An arginine sits on a loop of this target, an acyltransferase from an unclassified Dysgonomonas, offering a binder both a positive charge and a long flank to rest against. The binder here is an antibody Fv. All structures and outcomes below are a computer model's predictions, not measurements.

Target sequence: MLKKIVKKILGMEAPKPDLTYLQYIDNKGSHLKNGFALRVDIPVPGKKYVTLGKDSMLSGTIVFESEEGHVSIGNESNFSPGALLICRESIIIEDNVFISWGCTICDHGSHSLYYMDRRDDYQVMLDNYKNQRNINIGKDWDTVDVRPVRICSDAWIGMNTVIMQGVTIGRGAIIGANSVIKQDVPEFTIVAGNPAQTVAKLPNI

Starting design: VH: EVQLQQSGPELVKPGASVKMSCKASGYTFTSSSMHWVKQKPGQGLEWIGYIYPSDGDAKYNEKFKGKATLTSDKSSSTAYMELSSLTSEDSAVYYCARRFILDYWGQGTLVTVSA VL: DIVMTQSPATLSVTPGDRVSLSCRASQSVIAELHWYRQKSHESPRLLIKYASTLESGIPSRFSGSGSGSDFTLSINSVEPEDVGVYYCQNSFRFPLTFGSGTKLEIK

The predicted pose of the binder on its target:
């Protein structure tokens, strides 16, 4: 008793884990593993940003850069360490999806194609940083294309793959490691590379 | 704020085509998908398809492939839907709506196909 | 296609009643389920997005619950202005599909 009180007064106890992100998750029986992180840049009170089905394992990071974004992850899907979801509108991961180490899935183009718009974005970020605000507060998203991403059931996304905005990965598709996916991938198809190209069709039928 | 202003009612003959418009204001037209929805008189809602105005990429409900054609004009912030080979089954109110969650709707365009 | 089944088809109520409207998806949509109200001679209006998130400007008497395949829209004290047809909608897979609607009317 006395030793615990002294340790508390001196700040010698281990830091409590920050579980405030749990308020943004509707979890129906999935497992948030060590290393899982959730960042909500402009949080809306009471909003569930992430909805999880049953028995999925989440070890990566999910980032919301808007008030309106939502991520759905179904049943028995794996979201590996170092994987990153970056969401402004919608990312859907269905059932039995394997997202390997280091993948990045983003539902928007990040910045304008025009460099003067990017200069403006940087000044906003810099001002926020200097004033200890979230870097993305006040960013002009009007110049950025946002398109939902879907990863259908039974897909396997190889390590360090980048999936761009608006892409649908078809059921049972396989994406080779280090690929950049800019277009939809048909069901039961293997694609790889940058630019990604069809490697093979898989038998399911 | 966000407004979707649709073109006025159309009375057309069977076999003809009609093209209706949806003018967007209050947001960046090219940043979001635009959807179209059919509602026959006294009936429910049926999704037709969507377009991304930024590059004109459009996707359709299989039921409407060959019936509906979606286009857009970035300079006027206007989305269009053309219905071809009209029949009495095409008599309905047609709505435009923004995003996959359909967060803003136009007022609707009534199409009446009459002999 | 994901079939959205709504019940009841018609619900007759007295102002002040607490009511619940049901929507069932033919397969799990996780929380990709949205609710709309359509008043007579008007376009639909979004009420609730992602099963449970109240749209800005919608009265707090409306709430949504459920996930997976079974969803409920609740009105804790019905007002006369709530008369209309209520639709649920799937955004989980193409084609986007709507339920057949529940007509809410005052006795």

Numbering runs sequentially along each chain, with no antibody scheme. Binder residues carry VH or VL, and the rest belong to the target. That arginine is R147, which meets CDR-H2, while VL lies across strands bearing T51, H70, S72 and I92. Each design is built on, and compared with, the best so far, called the working design.

What does VH D57T do in CDR-H2?

Prediction: The mutation is neutral, and the working design stays as it is. Aspartate and threonine both only graze R147, so the charge here seems to matter little.

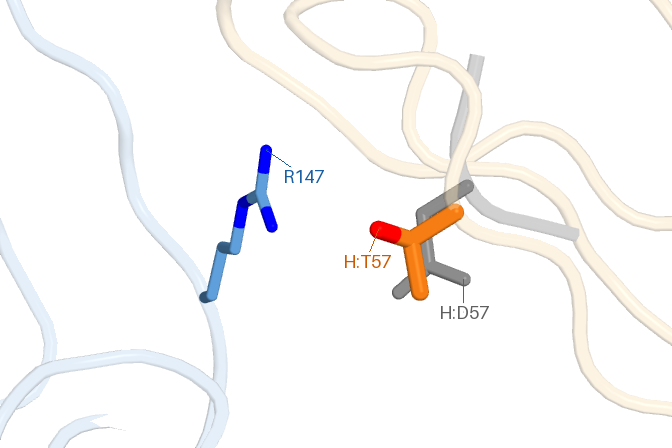
VH D57T beside R147, with the old side chain gray, the new one orange and target residues blue. These views use one predicted model apiece and draw its polar contacts as dashes; only those that persist from model to model count as bonds in the text.

How do VH T28S, VH S31I and VL Y50K fare together?

Prediction: Computed binding goes down sharply. VH T28 had hydrogen-bonded to D142, VH S31 had brushed V144 and V146, and VL Y50 had rested on H70. The model cannot place this variant reliably, and no single mutation can be blamed.

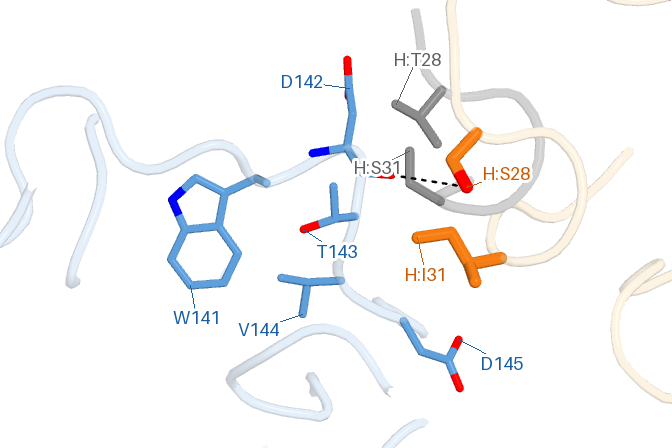
VH T28S and VH S31I near target residues W141 to D145.

What about VH Y52M with VL E32Y and VL R93H?

Prediction: This is a far poorer predicted binder, with no dependable pose. The set replaces a ring against R147, a hydrogen-bond partner for H70 and S72, and a salt bridge to E94. Any of these changes could be responsible.

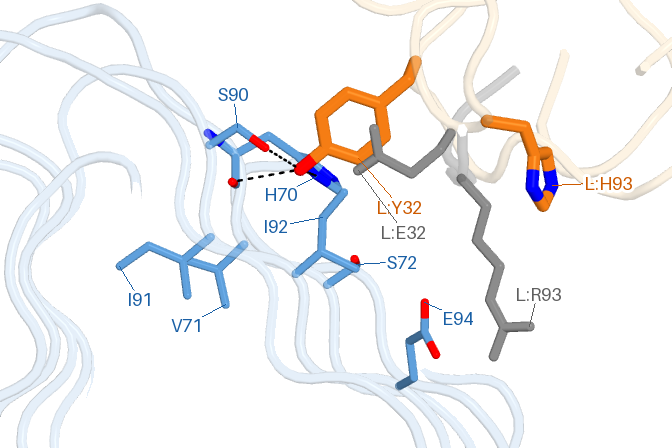
VL E32Y and VL R93H with H70, S72, I92 and E94.

What follows from VL F94Y in CDR-L3?

Prediction: Predicted affinity falls. Phenylalanine lies against R150, whereas tyrosine hardly reaches it. The added hydroxyl may keep the ring from settling there, and phenylalanine stays.

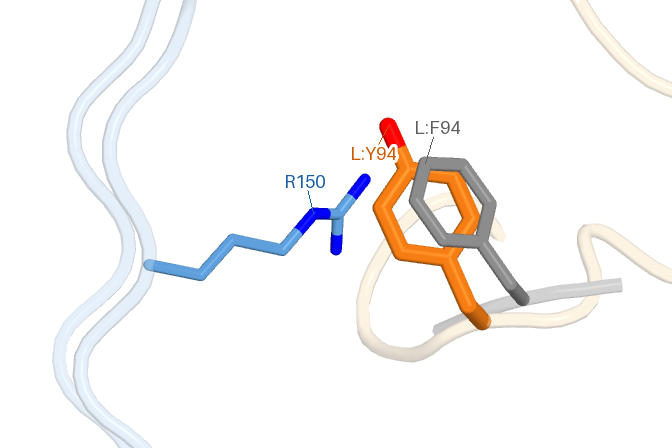
VL F94Y next to R150.

How does VL E32N play out in CDR-L1?

Prediction: Computed binding goes up, and this becomes the working design. Glutamate hydrogen-bonded to H70 and S72. Asparagine keeps the S72 bond and the packing on I92 but loses the H70 bond, and the VL S91 backbone lets go of R150. These contacts do not explain the gain, though a small neutral amide may be easier to bury beside I92 than a charge.

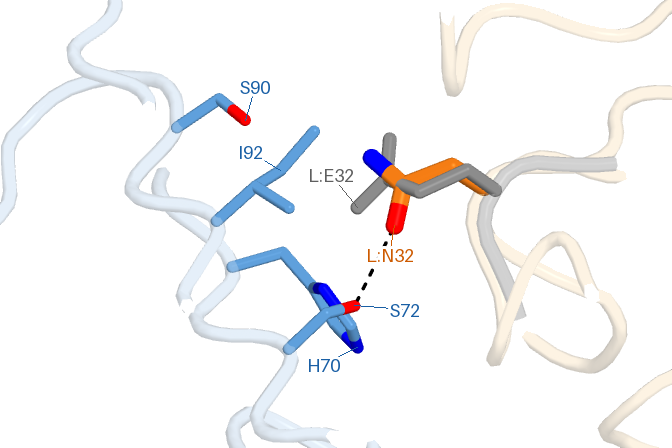
VL E32N among H70, S72, S90 and I92.

What happens with VH D55Q?

Prediction: The mutation is predicted to be strongly deleterious, leaving the binder's position uncertain. Aspartate forms a salt bridge with R147, which the longer, uncharged glutamine cannot do. Unlike VH D57, this acid appears to be needed.

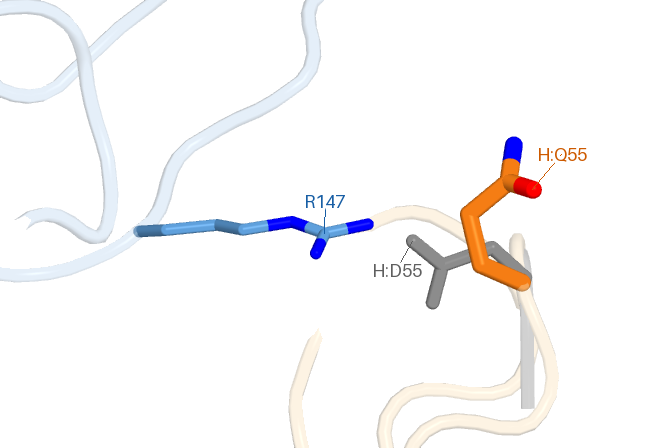
VH D55Q near R147, overlaid on the earlier design's pose.

And VH F100R in CDR-H3?

Prediction: Predicted affinity falls steeply. Phenylalanine packs against P148, a favorable pairing of aromatic and proline rings. The variant has no trustworthy pose, but a flexible, charged arginine is probably a poor substitute for that flat surface.

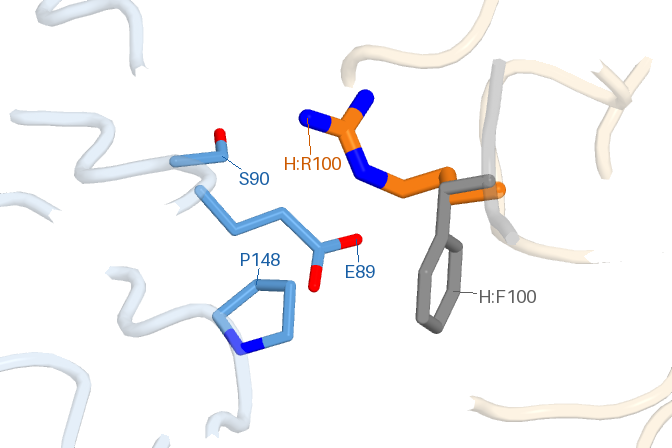
VH F100R with E89, S90 and P148, overlaid on the earlier design's pose.

Next door, what does VH R99Y do?

Prediction: It makes a much poorer predicted binder, one the model cannot dock with confidence. In the working design, VH R99 forms a salt bridge with E68. Tyrosine offers bulk but no positive charge, which likely accounts for the loss.

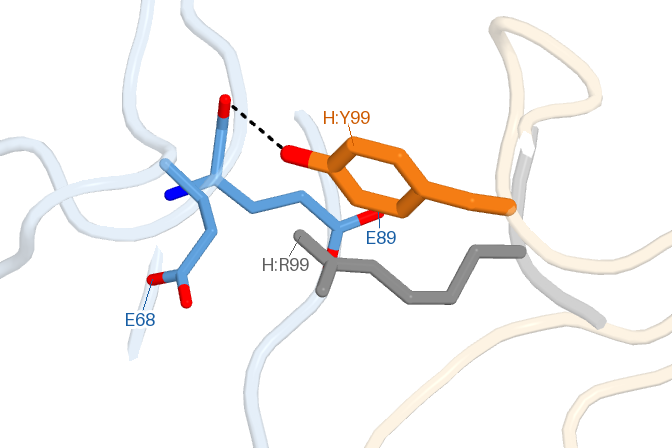
VH R99Y facing E68 and E89.

What comes of combining VH T28N, VL I30M and VL N32Q?

Prediction: Computed binding drops a long way. VH N28 adds a hydrogen bond to the D142 backbone, and VL Q32 retains the contacts with S72 and I92. VL M30, however, trades T51 and G74 for I73, I92 and E94, while VL F92 loses I92 and VL K49 approaches the like-charged K47. The longer CDR-L1 side chains may disturb the fit, but their effects are not separated.

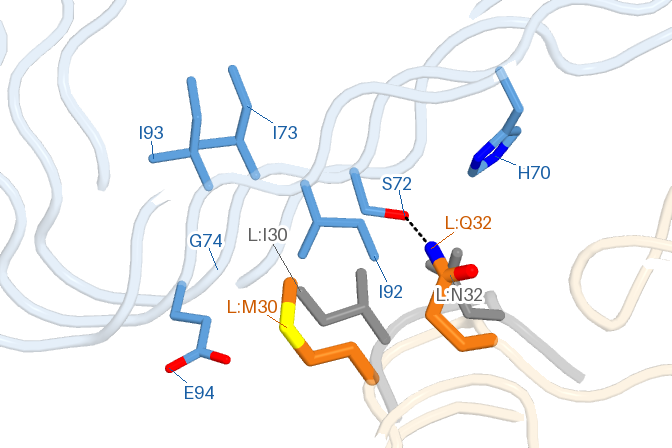
VL I30M and VL N32Q near S72, I73, G74, I92 and E94.

How does VL Y50S fare in CDR-L2?

Prediction: Predicted affinity falls heavily, and no reliable pose emerges. Tyrosine's ring lies against H70. Serine keeps a hydroxyl but presumably lacks the reach and surface to take its place.

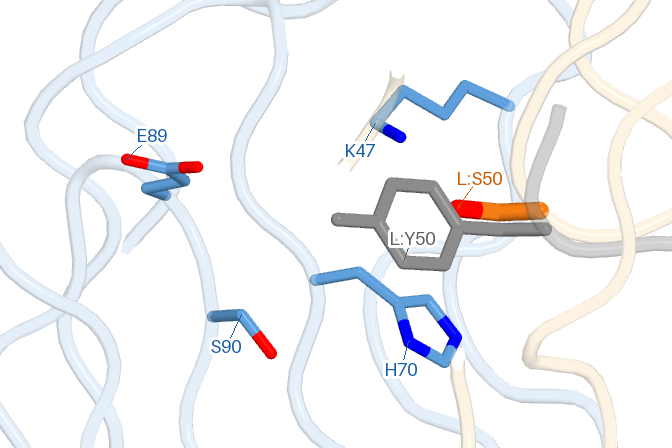
VL Y50S with K47, H70, E89 and S90.

What about VH R99N, VL A31Y and VL R93K together?

Prediction: The set is predicted to be highly deleterious, with the docking left unresolved. It removes the charge paired with E68, puts a large ring where alanine touched T51, and shortens the salt-bridge partner of E94. The first change could suffice, judging by VH R99Y, but the others may contribute.

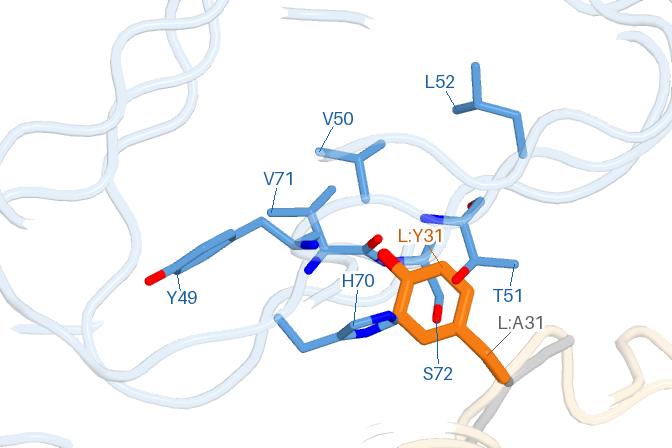
VL A31Y near T51, H70 and S72, overlaid on the earlier design's pose.

What does VH R99V do on its own?

Prediction: Computed binding again goes far down, without a credible pose. Valine cannot form the salt bridge to E68. Tyrosine, asparagine and valine differ widely but are all uncharged, which suggests that this spot needs arginine's positive charge.

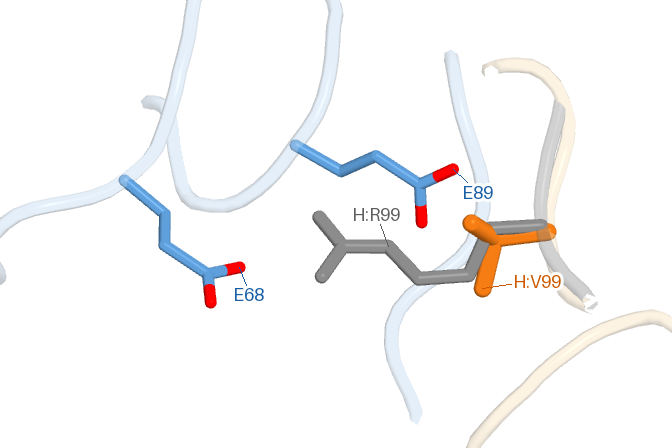
VH R99V with E68 and E89, overlaid on the earlier design's pose.

What is the effect of VL A31G?

Prediction: Predicted affinity rises, and glycine joins the working design. Alanine's methyl group rested on T51, whereas glycine makes a backbone hydrogen bond to S72. Removing the side chain probably lets the loop approach the strand more closely, a reading that also fits the result with tyrosine here.

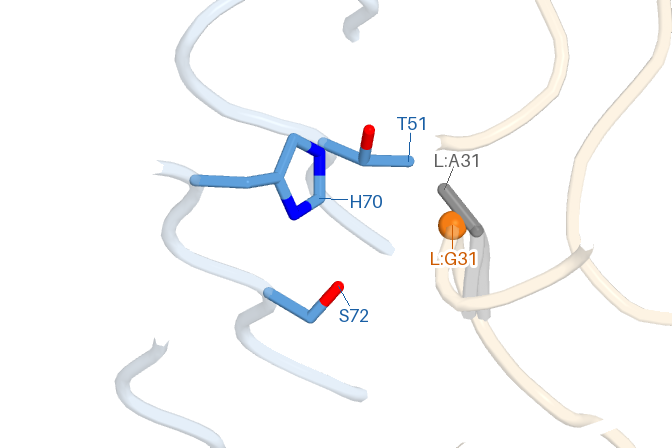
VL A31G beside T51, H70 and S72.

How do VH S32Y, VH I101V and VL T53N work out?

Prediction: The trio gives a better predicted binder and is carried forward. VL N53 keeps threonine's packing on K47 and adds a hydrogen bond to the K48 backbone. VH Y32 skims R88 and D142, where serine had no lasting contact, and neighboring VH S31 gains a hydrogen bond to the D142 backbone. VH position 101 has no stable target contact before or after. The new bonds plausibly help, but no one mutation can take the credit.

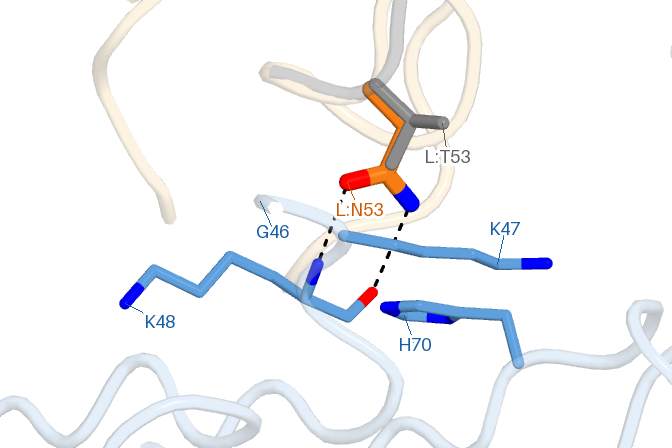
VL T53N with G46, K47, K48 and H70.

What happens with VL Y50T?

Prediction: Computed binding goes down substantially. Threonine still touches H70 but loses the hydrogen bond that tyrosine now makes to the E89 backbone. VL G31 also loses its bond to S72, and VL K49 sits close to the like-charged K47. Added hydrogen bonds from VH T28 to D142 and VH S54 to D145 do not compensate. As with serine, a short hydroxyl side chain seems unable to replace tyrosine.

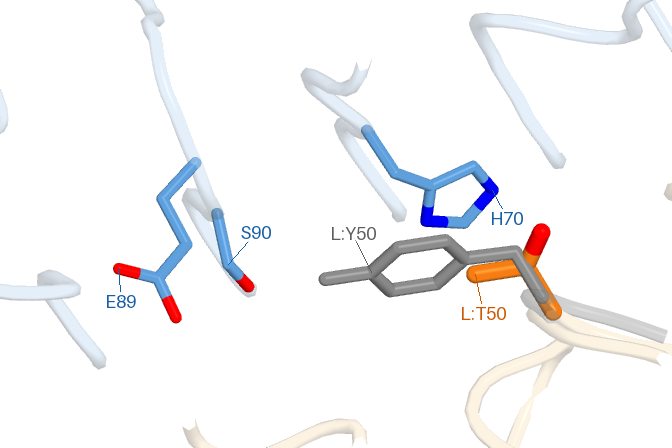
VL Y50T with H70, E89 and S90.

The best design overall carries VL A31G, VL E32N, VL T53N, VH S32Y and VH I101V. It is a far better predicted binder than the start, and its interface is modelled with confidence.

Final design: VH: EVQLQQSGPELVKPGASVKMSCKASGYTFTSYSMHWVKQKPGQGLEWIGYIYPSDGDAKYNEKFKGKATLTSDKSSSTAYMELSSLTSEDSAVYYCARRFVLDYWGQGTLVTVSA VL: DIVMTQSPATLSVTPGDRVSLSCRASQSVIGNLHWYRQKSHESPRLLIKYASNLESGIPSRFSGSGSGSDFTLSINSVEPEDVGVYYCQNSFRFPLTFGSGTKLEIK

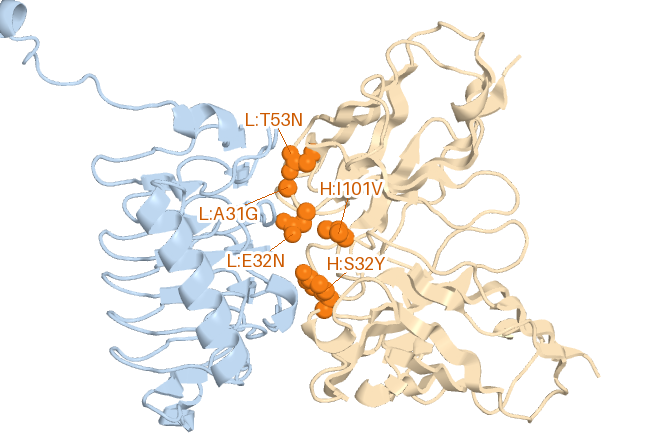
The final complex, with the target pale blue, the binder pale orange and side chains that differ from the start as orange spheres.

For this target, the predictions favor an aspartate at VH 55 to pair with R147 and an arginine at VH 99 to meet E68 and E89. They favor aromatic rings at three places: VH F100 on P148, VL F94 by R150, and VL Y50 on H70, its hydroxyl reaching the E89 backbone. Against S72, they prefer glycine at VL 31 and a small neutral amide at VL 32.

VL N53 at the K48 backbone and the VL R93 salt bridge to E94 also feature in the best model, though neither position is tested alone. The changes to avoid are neutralizing VH D55 or VH R99, giving up the rings at VH 100 or VL 50, adding a hydroxyl to VL F94 and, more tentatively, crowding CDR-L1 with larger side chains.